Biochemist: The target is a zinc finger protein of the Ogr/Delta type from Enterobacteriaceae, possibly just one domain of it, and the binder is a 124-residue nanobody.

Target sequence: MSRQIHIFCPECGERSTISKVTYSGVTGATLTCRCNNLDCGHIAVWECEFAHTVKSPMQIFDVTERQITPGRNKVSQFVLSCTNCGRRATITRTARVHDESYVLYVRCSHSDCQHRFVSRLNFKNAVVPGAGVSGRLIQDIIKYLPASERQNVIDALREAGR

Starting nanobody: QVQLQESGGGLVQAGGSLRLSCAASGRTLSDYDTGWFRQAPGKEREFVATVLWEIGEIVYADFVKGRFTLSRDNAKNMVYLQMNSLKPEDTAVYYCGAEDIERPYVDLSDLSYWGQGTQVTVSS

The two are predicted to dock like this:
């Protein structure tokens, strides 16, 4: 039915999984995403906010919080509501602008509405800073590297970097 | 299949201006998001500017703000990049890129169709 949103980890570039959604108002949401790369460990907070209308709805509704998609808090998936009618809207296209920013094309398919709009999904902050593959390896090296081996590691890094 | 051909590159002094053109053939640009990318020697290709056709939004890379302007001429099936206040750091091969507006996911850093590129060299 709706297209699956793909959110990539801003630290390591692997896929991430939405682990929590907190809704605010009709279409506002905060998404907590866990990087699928266990060596990275990044847990990110993203904000989804209405940006602008692309195609005006067929009919204007006076939407309040009481009319927002029922049961959206009871599912593990991100549910996006139409800003005009409050009913479930469909993400029809996702544009990744850069590592920390997505544009979501959204459509309400209800015949009396047909609103088409844009929401933005932007990285807000890390809950658990990502180590990345290189960062985790560096921490392990620092933790377990005897001081007597330090120059050997420096020499090897210089050779690999050339 | 849409075919893209860039032109307008060249040598220019720092602070100067160039206008790049991208001619499309085989298909109309109204069916595509289109934009400009660049690649300096030894670096990965990077996003410069893209128009998201369906929503009418132009997205610019942070390093471009205020200096470059993307435009389209659908009648001529052309996309343009006006580059002002050029810096030596802008030296690169500039590519026109396109992505079908019907694809449900687009990554602006990795489009499906590319031109051959045009060299822009900015001397200090």
């Amino acid at each position: 039915m709706s297209r699956q949103i793909h959110i990539f980890c801003p630290e390591c570039g692997e896929r991430s999984t939405i682990s929590k959604v907190t809704y605010s108002g009709v279409t506002g949401a905060t998404l907590t995403c866990r990087c699928n790369n266990l060596d990275c460990g990044h847990i990110a907070v993203w904000e989804c906010e209405f940006a602008h209308t692309v195609k005006s709805p067929m009919q204007i509704f006076d939407v309040t919080e009481r009319q927002i998609t029922p049961g959206r808090n009871k599912v593990s998936q991100f549910v996006l509501s139409c800003t005009n009618c409050g009913r479930r809207a469909t993400i029809t296209r996702t544009a990744r602008v850069h590592d920390e920013s997505y544009v979501l094309y959204v459509r309400c398919s209800h015949s009396d509405c047909q609103h088409r709009f844009v929401s933005r999904l932007n990285f807000k902050n890390a809950v658990v800073p990502g180590a990345g593959v290189s960062g985790r390896l560096i921490q392990d090296i620092i933790k377990y590297l005897p001081a007597s081996e330090r120059q050997n590691v420096i020499d090897a890094l210089r050779e690999a970097g050339r | 299949q849409v075919q893209l051909q860039e032109s307008g590159g060249g040598l220019v002094q720092a602070g100067g201006s160039l206008r790049l053109s991208c001619a499309a053939s085989g298909r109309t640009l109204s069916d595509y998001d289109t934009g400009w990318f660049r690649q300096a020697p030894g670096k990965e290709r990077e996003f410069v500017a893209t128009v998201l056709w369906e929503i009418g939004e132009i997205v610019y890379a942070d390093f471009v703000k205020g200096r470059f302007t993307l435009s389209r001429d659908n009648a001529k099936n052309m996309v343009y990049l006006q580059m002002n206040s050029l810096k030596p750091e802008d030296t690169a091969v500039y590519y026109c890129g396109a992505e079908d507006i019907e694809r449900p996911y687009v990554d602006l850093s990795d489009l499906s169709y590319w031109g051959q590129g045009t060299q822009v060299t900015v001397s200090s």

Where is the site?

Structural biologist: Mostly on the target's strands. With residues numbered sequentially along each chain, not by an antibody scheme, the nanobody's CDR3 runs alongside target Arg93 to Val97, making backbone hydrogen bonds. CDR1 reaches target Arg93, and CDR2 meets a neighbouring patch that includes target Val54, Tyr105 and Val118. All the structures and outcomes here are computed, not measured.

Biochemist: Would Glu57Asp in CDR2 make the binder worse or better?

Structural biologist: Worse, by prediction. Binder Glu57 forms a salt bridge with target Arg120, whereas the Asp variant has no reliable pose. Asp is one carbon shorter, so it may bring a charge to the interface without reaching a partner. The starting design remains the baseline.

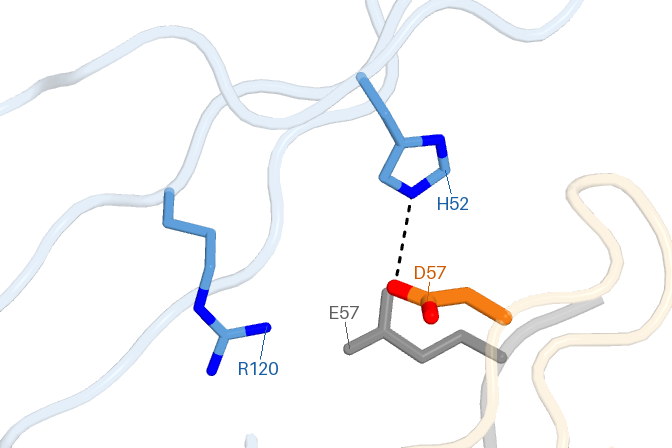
Glu57Asp near target His52 and Arg120, with the old side chain gray, the new one orange and target residues blue. Each close-up shows one of several predicted models, with close polar atoms joined by dashes; the text goes by what most predictions agree on, which may be fewer bonds.

Biochemist: Does Pro104Thr in CDR3 hurt or help?

Structural biologist: Neither; predicted binding is about the same. Both residues make a backbone-to-backbone hydrogen bond with target Thr94, which evidently does not need the proline ring. Binder Tyr105 gains contact with target Phe8, without a clear benefit, and Pro104 stays.

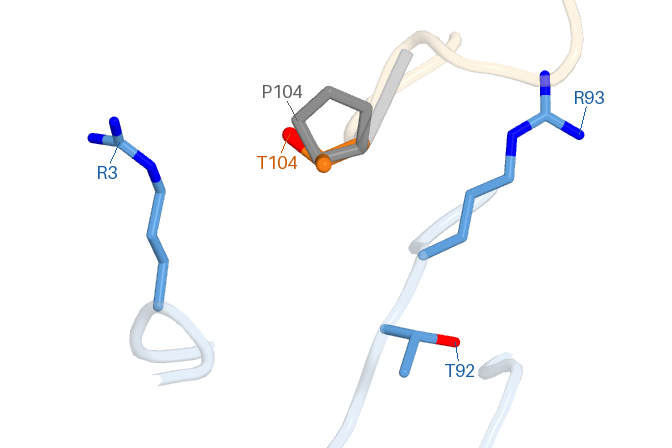
Pro104Thr with target Arg3, Thr92 and Arg93.

Biochemist: Does Asp33Tyr in CDR1 strengthen binding?

Structural biologist: No, predicted binding weakens. Binder Asp33 pairs with the positive charge of target Arg93, and with Tyr the model cannot place the nanobody confidently. A bulky, neutral ring cannot form that salt bridge, which is a likely cause. Asp33 stays.

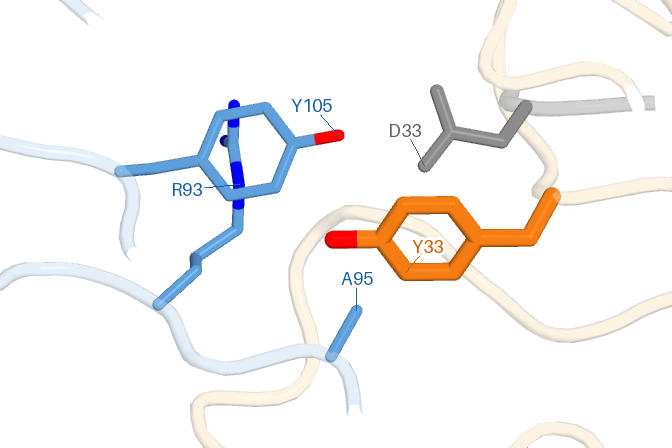
Asp33Tyr with target Arg93, Ala95 and Tyr105.

Biochemist: Suppose I claim that Ile101Leu in CDR3 beats the baseline. Do you agree?

Structural biologist: I disagree; it is predicted to bind worse. Binder Ile101 hydrogen-bonds to target Arg93 through its backbone, and the Leu variant's pose is uncertain. Leu has the same backbone atoms, so that contact does not explain the result. Perhaps Ile, which branches closer to the backbone, holds the loop in a more suitable shape. We keep it.

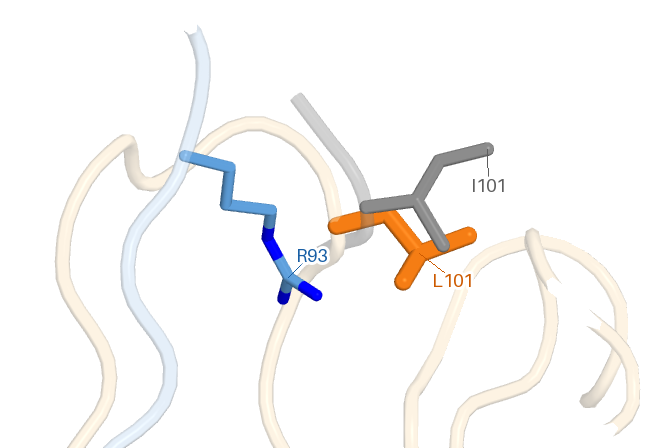
Ile101Leu beside target Arg93.

Biochemist: Would Asp33Trp, Ile55Tyr, Glu57Gln and Ile101Tyr together be worse or better?

Structural biologist: Far worse in the prediction, with no dependable pose. The substitutions remove the charges that pair with target Arg93 and Arg120. They also put large rings at binder position 101, beside Arg93, and at 55, where Ile rests against target Val54, Tyr105 and Val118. Lost charge pairing and crowding are both plausible, but no single substitution can be blamed. None is kept.

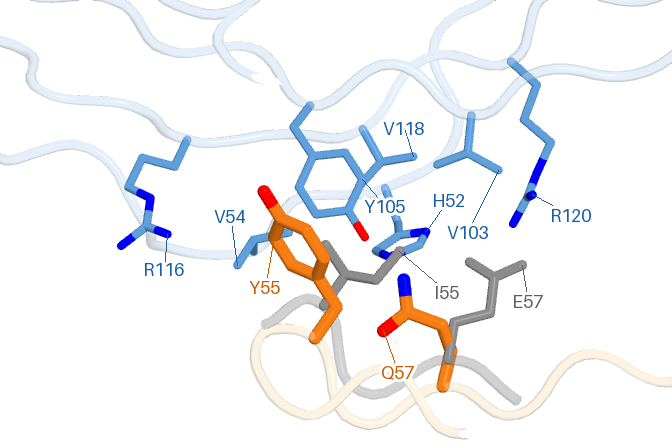
Ile55Tyr and Glu57Gln laid onto the baseline pose, near target Val54, Tyr105, Val118 and Arg120.

Biochemist: Tell me whether Pro104Tyr hurts or helps.

Structural biologist: It is predicted to hurt. The baseline has its backbone bond to target Thr94 here, while the variant settles into no convincing pose. Since Thr is tolerated, the loss of proline is probably not the trouble; a large ring may fit poorly so close to the target strand. The baseline is unchanged.

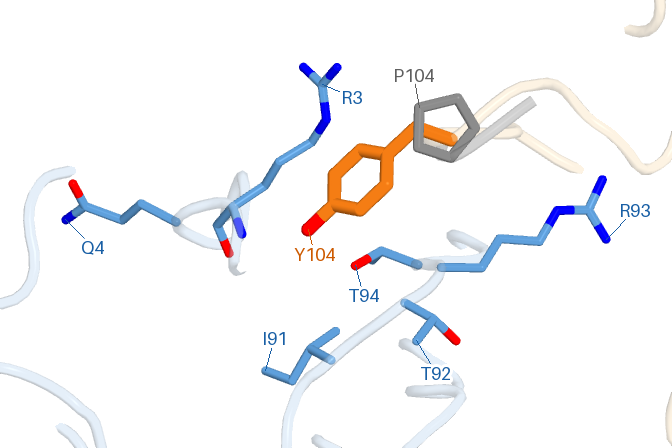
Pro104Tyr with target Arg3, Gln4 and Ile91 to Thr94.

Biochemist: Does Leu108Ile in CDR3 strengthen binding?

Structural biologist: Yes, the prediction improves. Either residue bonds backbone to backbone with target Arg96 and leans on target Val97. Elsewhere, binder Leu52 gains contact with target Ala95 and binder Tyr105 with target Phe8, while binder Glu54 loses its salt bridge to target Arg116. Beta-branched residues such as Ile favor an extended backbone, which may seat CDR3 better along the strand. This becomes the baseline.

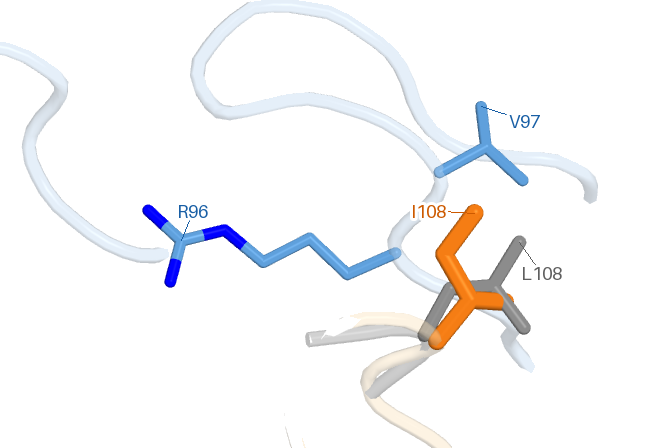
Leu108Ile with target Arg96 and Val97.

Biochemist: My next claim is that Thr28Ser, Asp100Ser, Ile108Leu and Leu111Tyr together make a better binder. Agree?

Structural biologist: No, it is predicted to bind far worse. Binder positions 28 and 111 have no stable target contact before or after. Ser100 keeps the backbone bond to target Arg93, and Leu108 keeps the contacts with target Arg96 and Val97. However, binder Leu52 comes away from target Ala95, and binder Val59 from target Val97. Undoing the previous step may contribute, as may removing a negative charge near Arg93, but the effects cannot be separated. The Ile108 design stays.

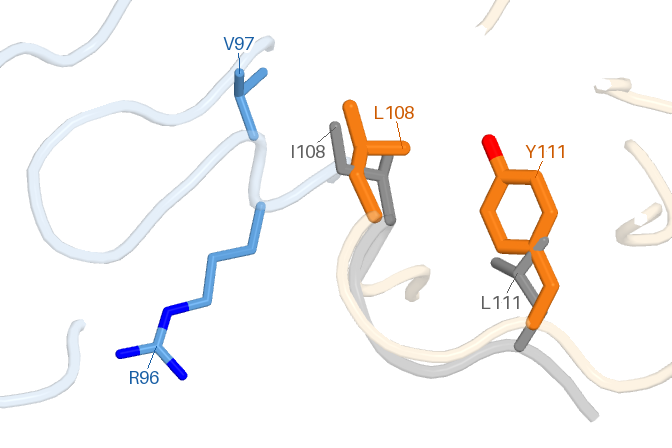
Ile108Leu and Leu111Tyr, with target Arg96 and Val97.

Biochemist: Would Tyr105Phe in the binder's CDR3 be worse or better?

Structural biologist: Better, according to the model. Both rings lie against target His6, Phe8, Thr94 and Arg96, so the contacts alone do not explain the gain. Phe lacks only the hydroxyl, and my inference is that this spot suits a plain aromatic ring, since partly burying a polar group can be costly. Phe105 joins the baseline.

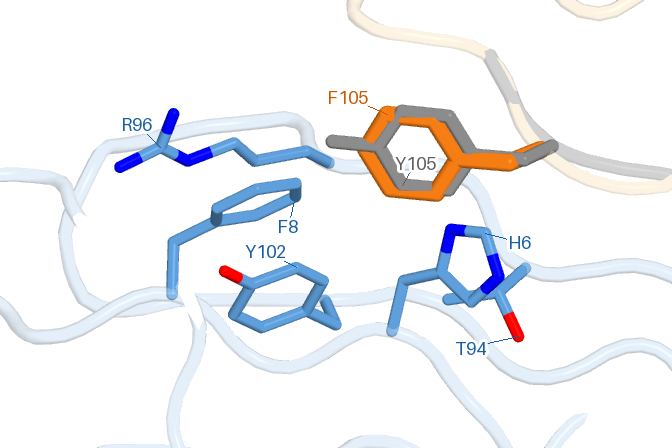
Binder Tyr105Phe among target His6, Phe8, Thr94, Arg96 and Tyr102.

Biochemist: Does Ile55Lys in CDR2 hurt or help?

Structural biologist: It hurts badly in the prediction. Binder Ile55 sits on the hydrophobic patch of target Val54, Tyr105 and Val118, and the Lys variant cannot be docked with confidence. A flexible, charged side chain is probably a poor match for that greasy surface. Ile55 stays.

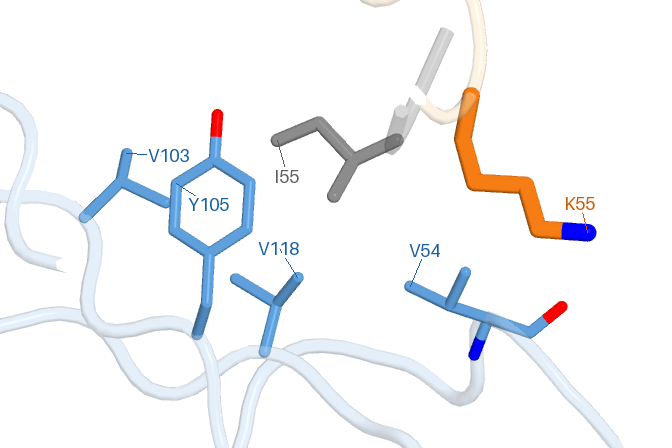
Ile55Lys laid onto the baseline pose, with target Val54, Val103, Tyr105 and Val118.

Biochemist: Does Ile55Leu strengthen binding?

Structural biologist: No, predicted binding is much weaker. Leu still touches target Tyr105 and Val118 but loses target Val54. As Leu and Ile are isomers, this suggests that the patch selects for shape as well as hydrophobicity. Again we keep Ile55.

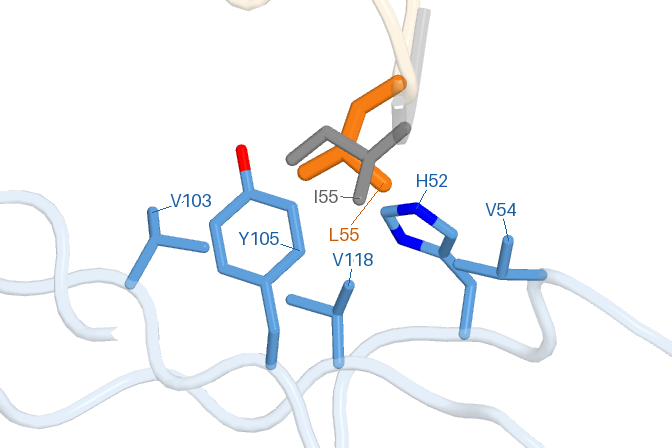
Ile55Leu with target His52, Val54, Val103, Tyr105 and Val118.

Biochemist: I propose that Leu52Tyr in CDR2 improves on the baseline. Agree or disagree?

Structural biologist: Disagree; the computed result is far worse. Binder Leu52 nestles against target Ala95, and Tyr leaves no trustworthy pose. The larger, rigid ring may not fit between CDR2 and the target strand. Leu52 stays.

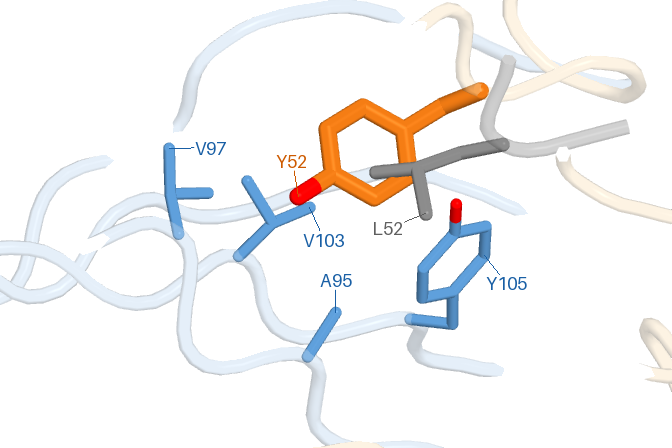
Leu52Tyr with target Ala95, Val97, Val103 and Tyr105.

Biochemist: Would Leu52Phe, Glu57Tyr, Asp100Asn and Phe105Leu together be worse or better?

Structural biologist: Far worse, as modelled, and the pose is unresolved. Binder position 52 again carries a ring where Leu meets target Ala95. Position 57 loses its charge opposite target Arg120, and so does 100, whose backbone bonds to target Arg93 in the baseline. Position 105 gives up the ring that lies against target His6 and Phe8. Any of these could contribute, and none is carried forward.

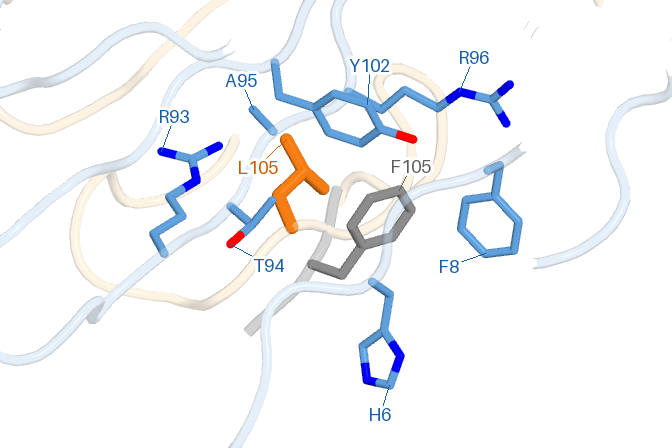
Binder Phe105Leu with target His6, Phe8, Arg93 to Arg96 and Tyr102.

Biochemist: Do Glu54Gln, Glu57Leu, Glu102Arg and Ser109Gln together hurt or help?

Structural biologist: They are predicted to help. Binder Glu54 only grazes target Val54 and Tyr105, whereas Gln54 rests properly on that tyrosine. Leu57 gives up the salt bridge and just brushes target Val103 and Arg120. Position 102 makes no lasting contact either way, while Gln109, unlike Ser, hydrogen-bonds to the backbone of target Val97. The backbone of binder Ile55 also gains a bond to target His52, though binder Leu52 loses touch with target Ala95.

The new hydrogen bonds and packing may outweigh the losses, but no substitution can be credited alone. The Arg120 salt bridge is evidently dispensable in this combination. All four enter the baseline.

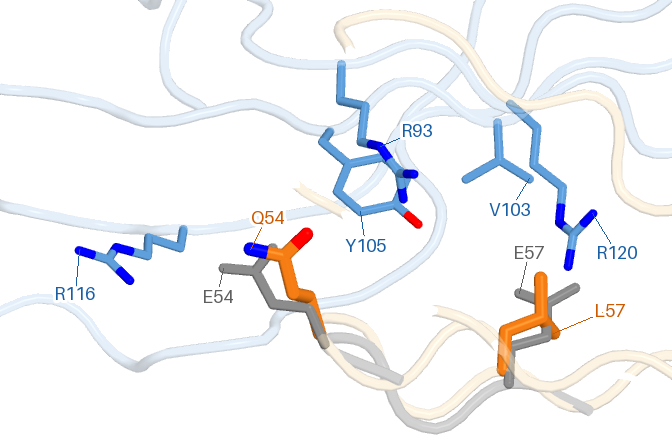
Glu54Gln and Glu57Leu with target Arg93, Val103, Tyr105, Arg116 and Arg120.

Biochemist: Does Arg103Phe in CDR3 strengthen binding?

Structural biologist: No, predicted binding falls sharply, and the model finds no secure placement. Binder Arg103 bonds to target Arg93 through its backbone, so the contacts do not show why its side chain matters. A hydrophobic ring at a probably exposed position might disturb the loop. Arg103 stays.

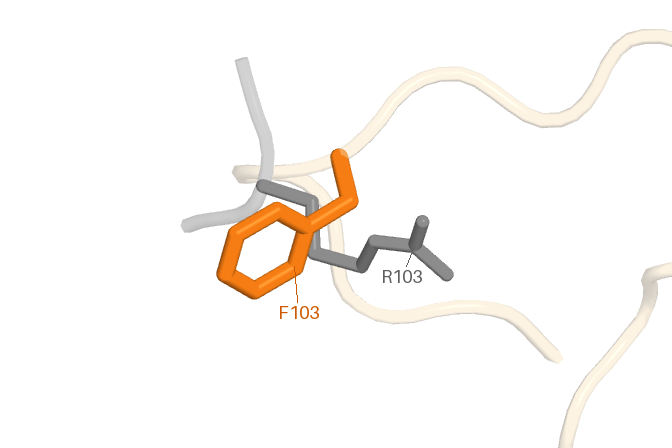
Arg103Phe laid onto the baseline pose, with no target residue close enough to be drawn.

Biochemist: Take the claim that Glu99Lys, Arg103Phe, Pro104Lys and Phe105Gly together beat the baseline. Do you agree?

Structural biologist: I disagree; the variant is predicted to be far worse and has no credible pose. Arg103Phe is already unfavorable alone. Binder Glu99, in faint contact with target Arg93, takes on a charge that could repel it. Lys104 puts a long side chain where the backbone pairs with target Thr94, and Gly105 removes the aromatic packing while probably loosening the loop. Their separate shares are unknown, and the baseline stands.

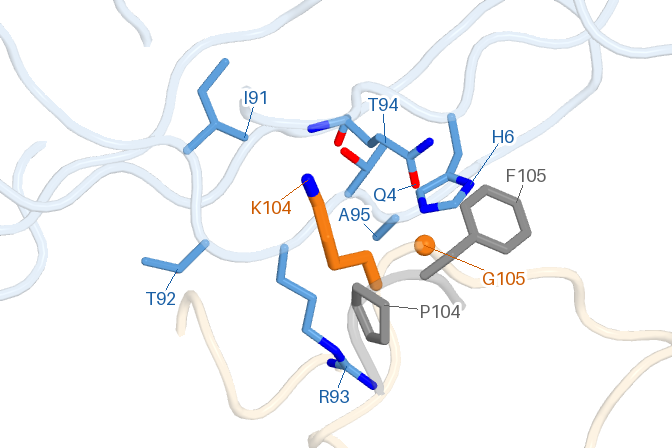
Pro104Lys and Phe105Gly laid onto the baseline pose, with target Gln4, His6 and Ile91 to Ala95.

Biochemist: Which design comes out best overall?

Structural biologist: The one carrying Glu54Gln, Glu57Leu, Glu102Arg, Tyr105Phe, Leu108Ile and Ser109Gln. It is predicted to bind far better than the start, with a confidently modelled interface.

Final sequence: QVQLQESGGGLVQAGGSLRLSCAASGRTLSDYDTGWFRQAPGKEREFVATVLWQIGLIVYADFVKGRFTLSRDNAKNMVYLQMNSLKPEDTAVYYCGAEDIRRPFVDIQDLSYWGQGTQVTVSS

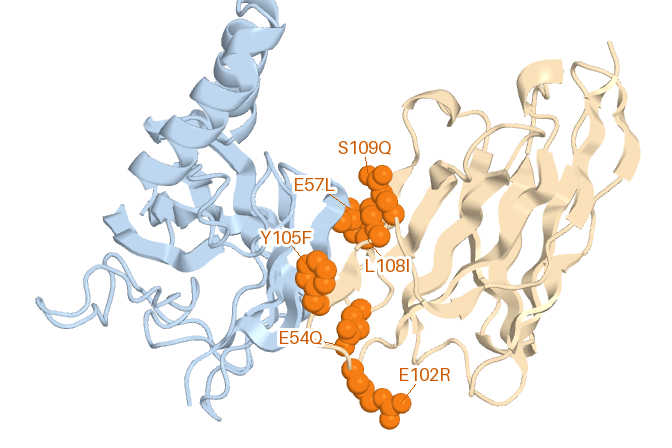
The whole final complex, with the target pale blue, the binder pale orange and the side chains that differ from the start as orange spheres.

Biochemist: So what does this target want from a binder?

Structural biologist: The predictions favor an extended CDR3 whose backbone, at positions 104, 106 and 108, pairs with target Thr94 and Arg96. Along it, they favor a small residue such as Pro or Thr at 104, Phe at 105 against target His6 and Phe8, and Ile at 108 against target Val97. Binder Val106 and Val59 add hydrophobic contact, and Asp107 pairs with target Arg96. Target Arg93 is held by the charge of binder Asp33 and the backbones of Asp100, Ile101 and Arg103. In CDR2, Ile55 is the preferred fit for target Val54, Tyr105 and Val118. Gln54, Leu57, Arg102 and Gln109 are supported only as a set.

The predictions disfavor aromatic rings at binder positions 33, 52, 103 and 104, Lys at 55 and Asp at 57. They also argue against treating Leu and Ile as interchangeable, since Ile is preferred at 55, 101 and 108.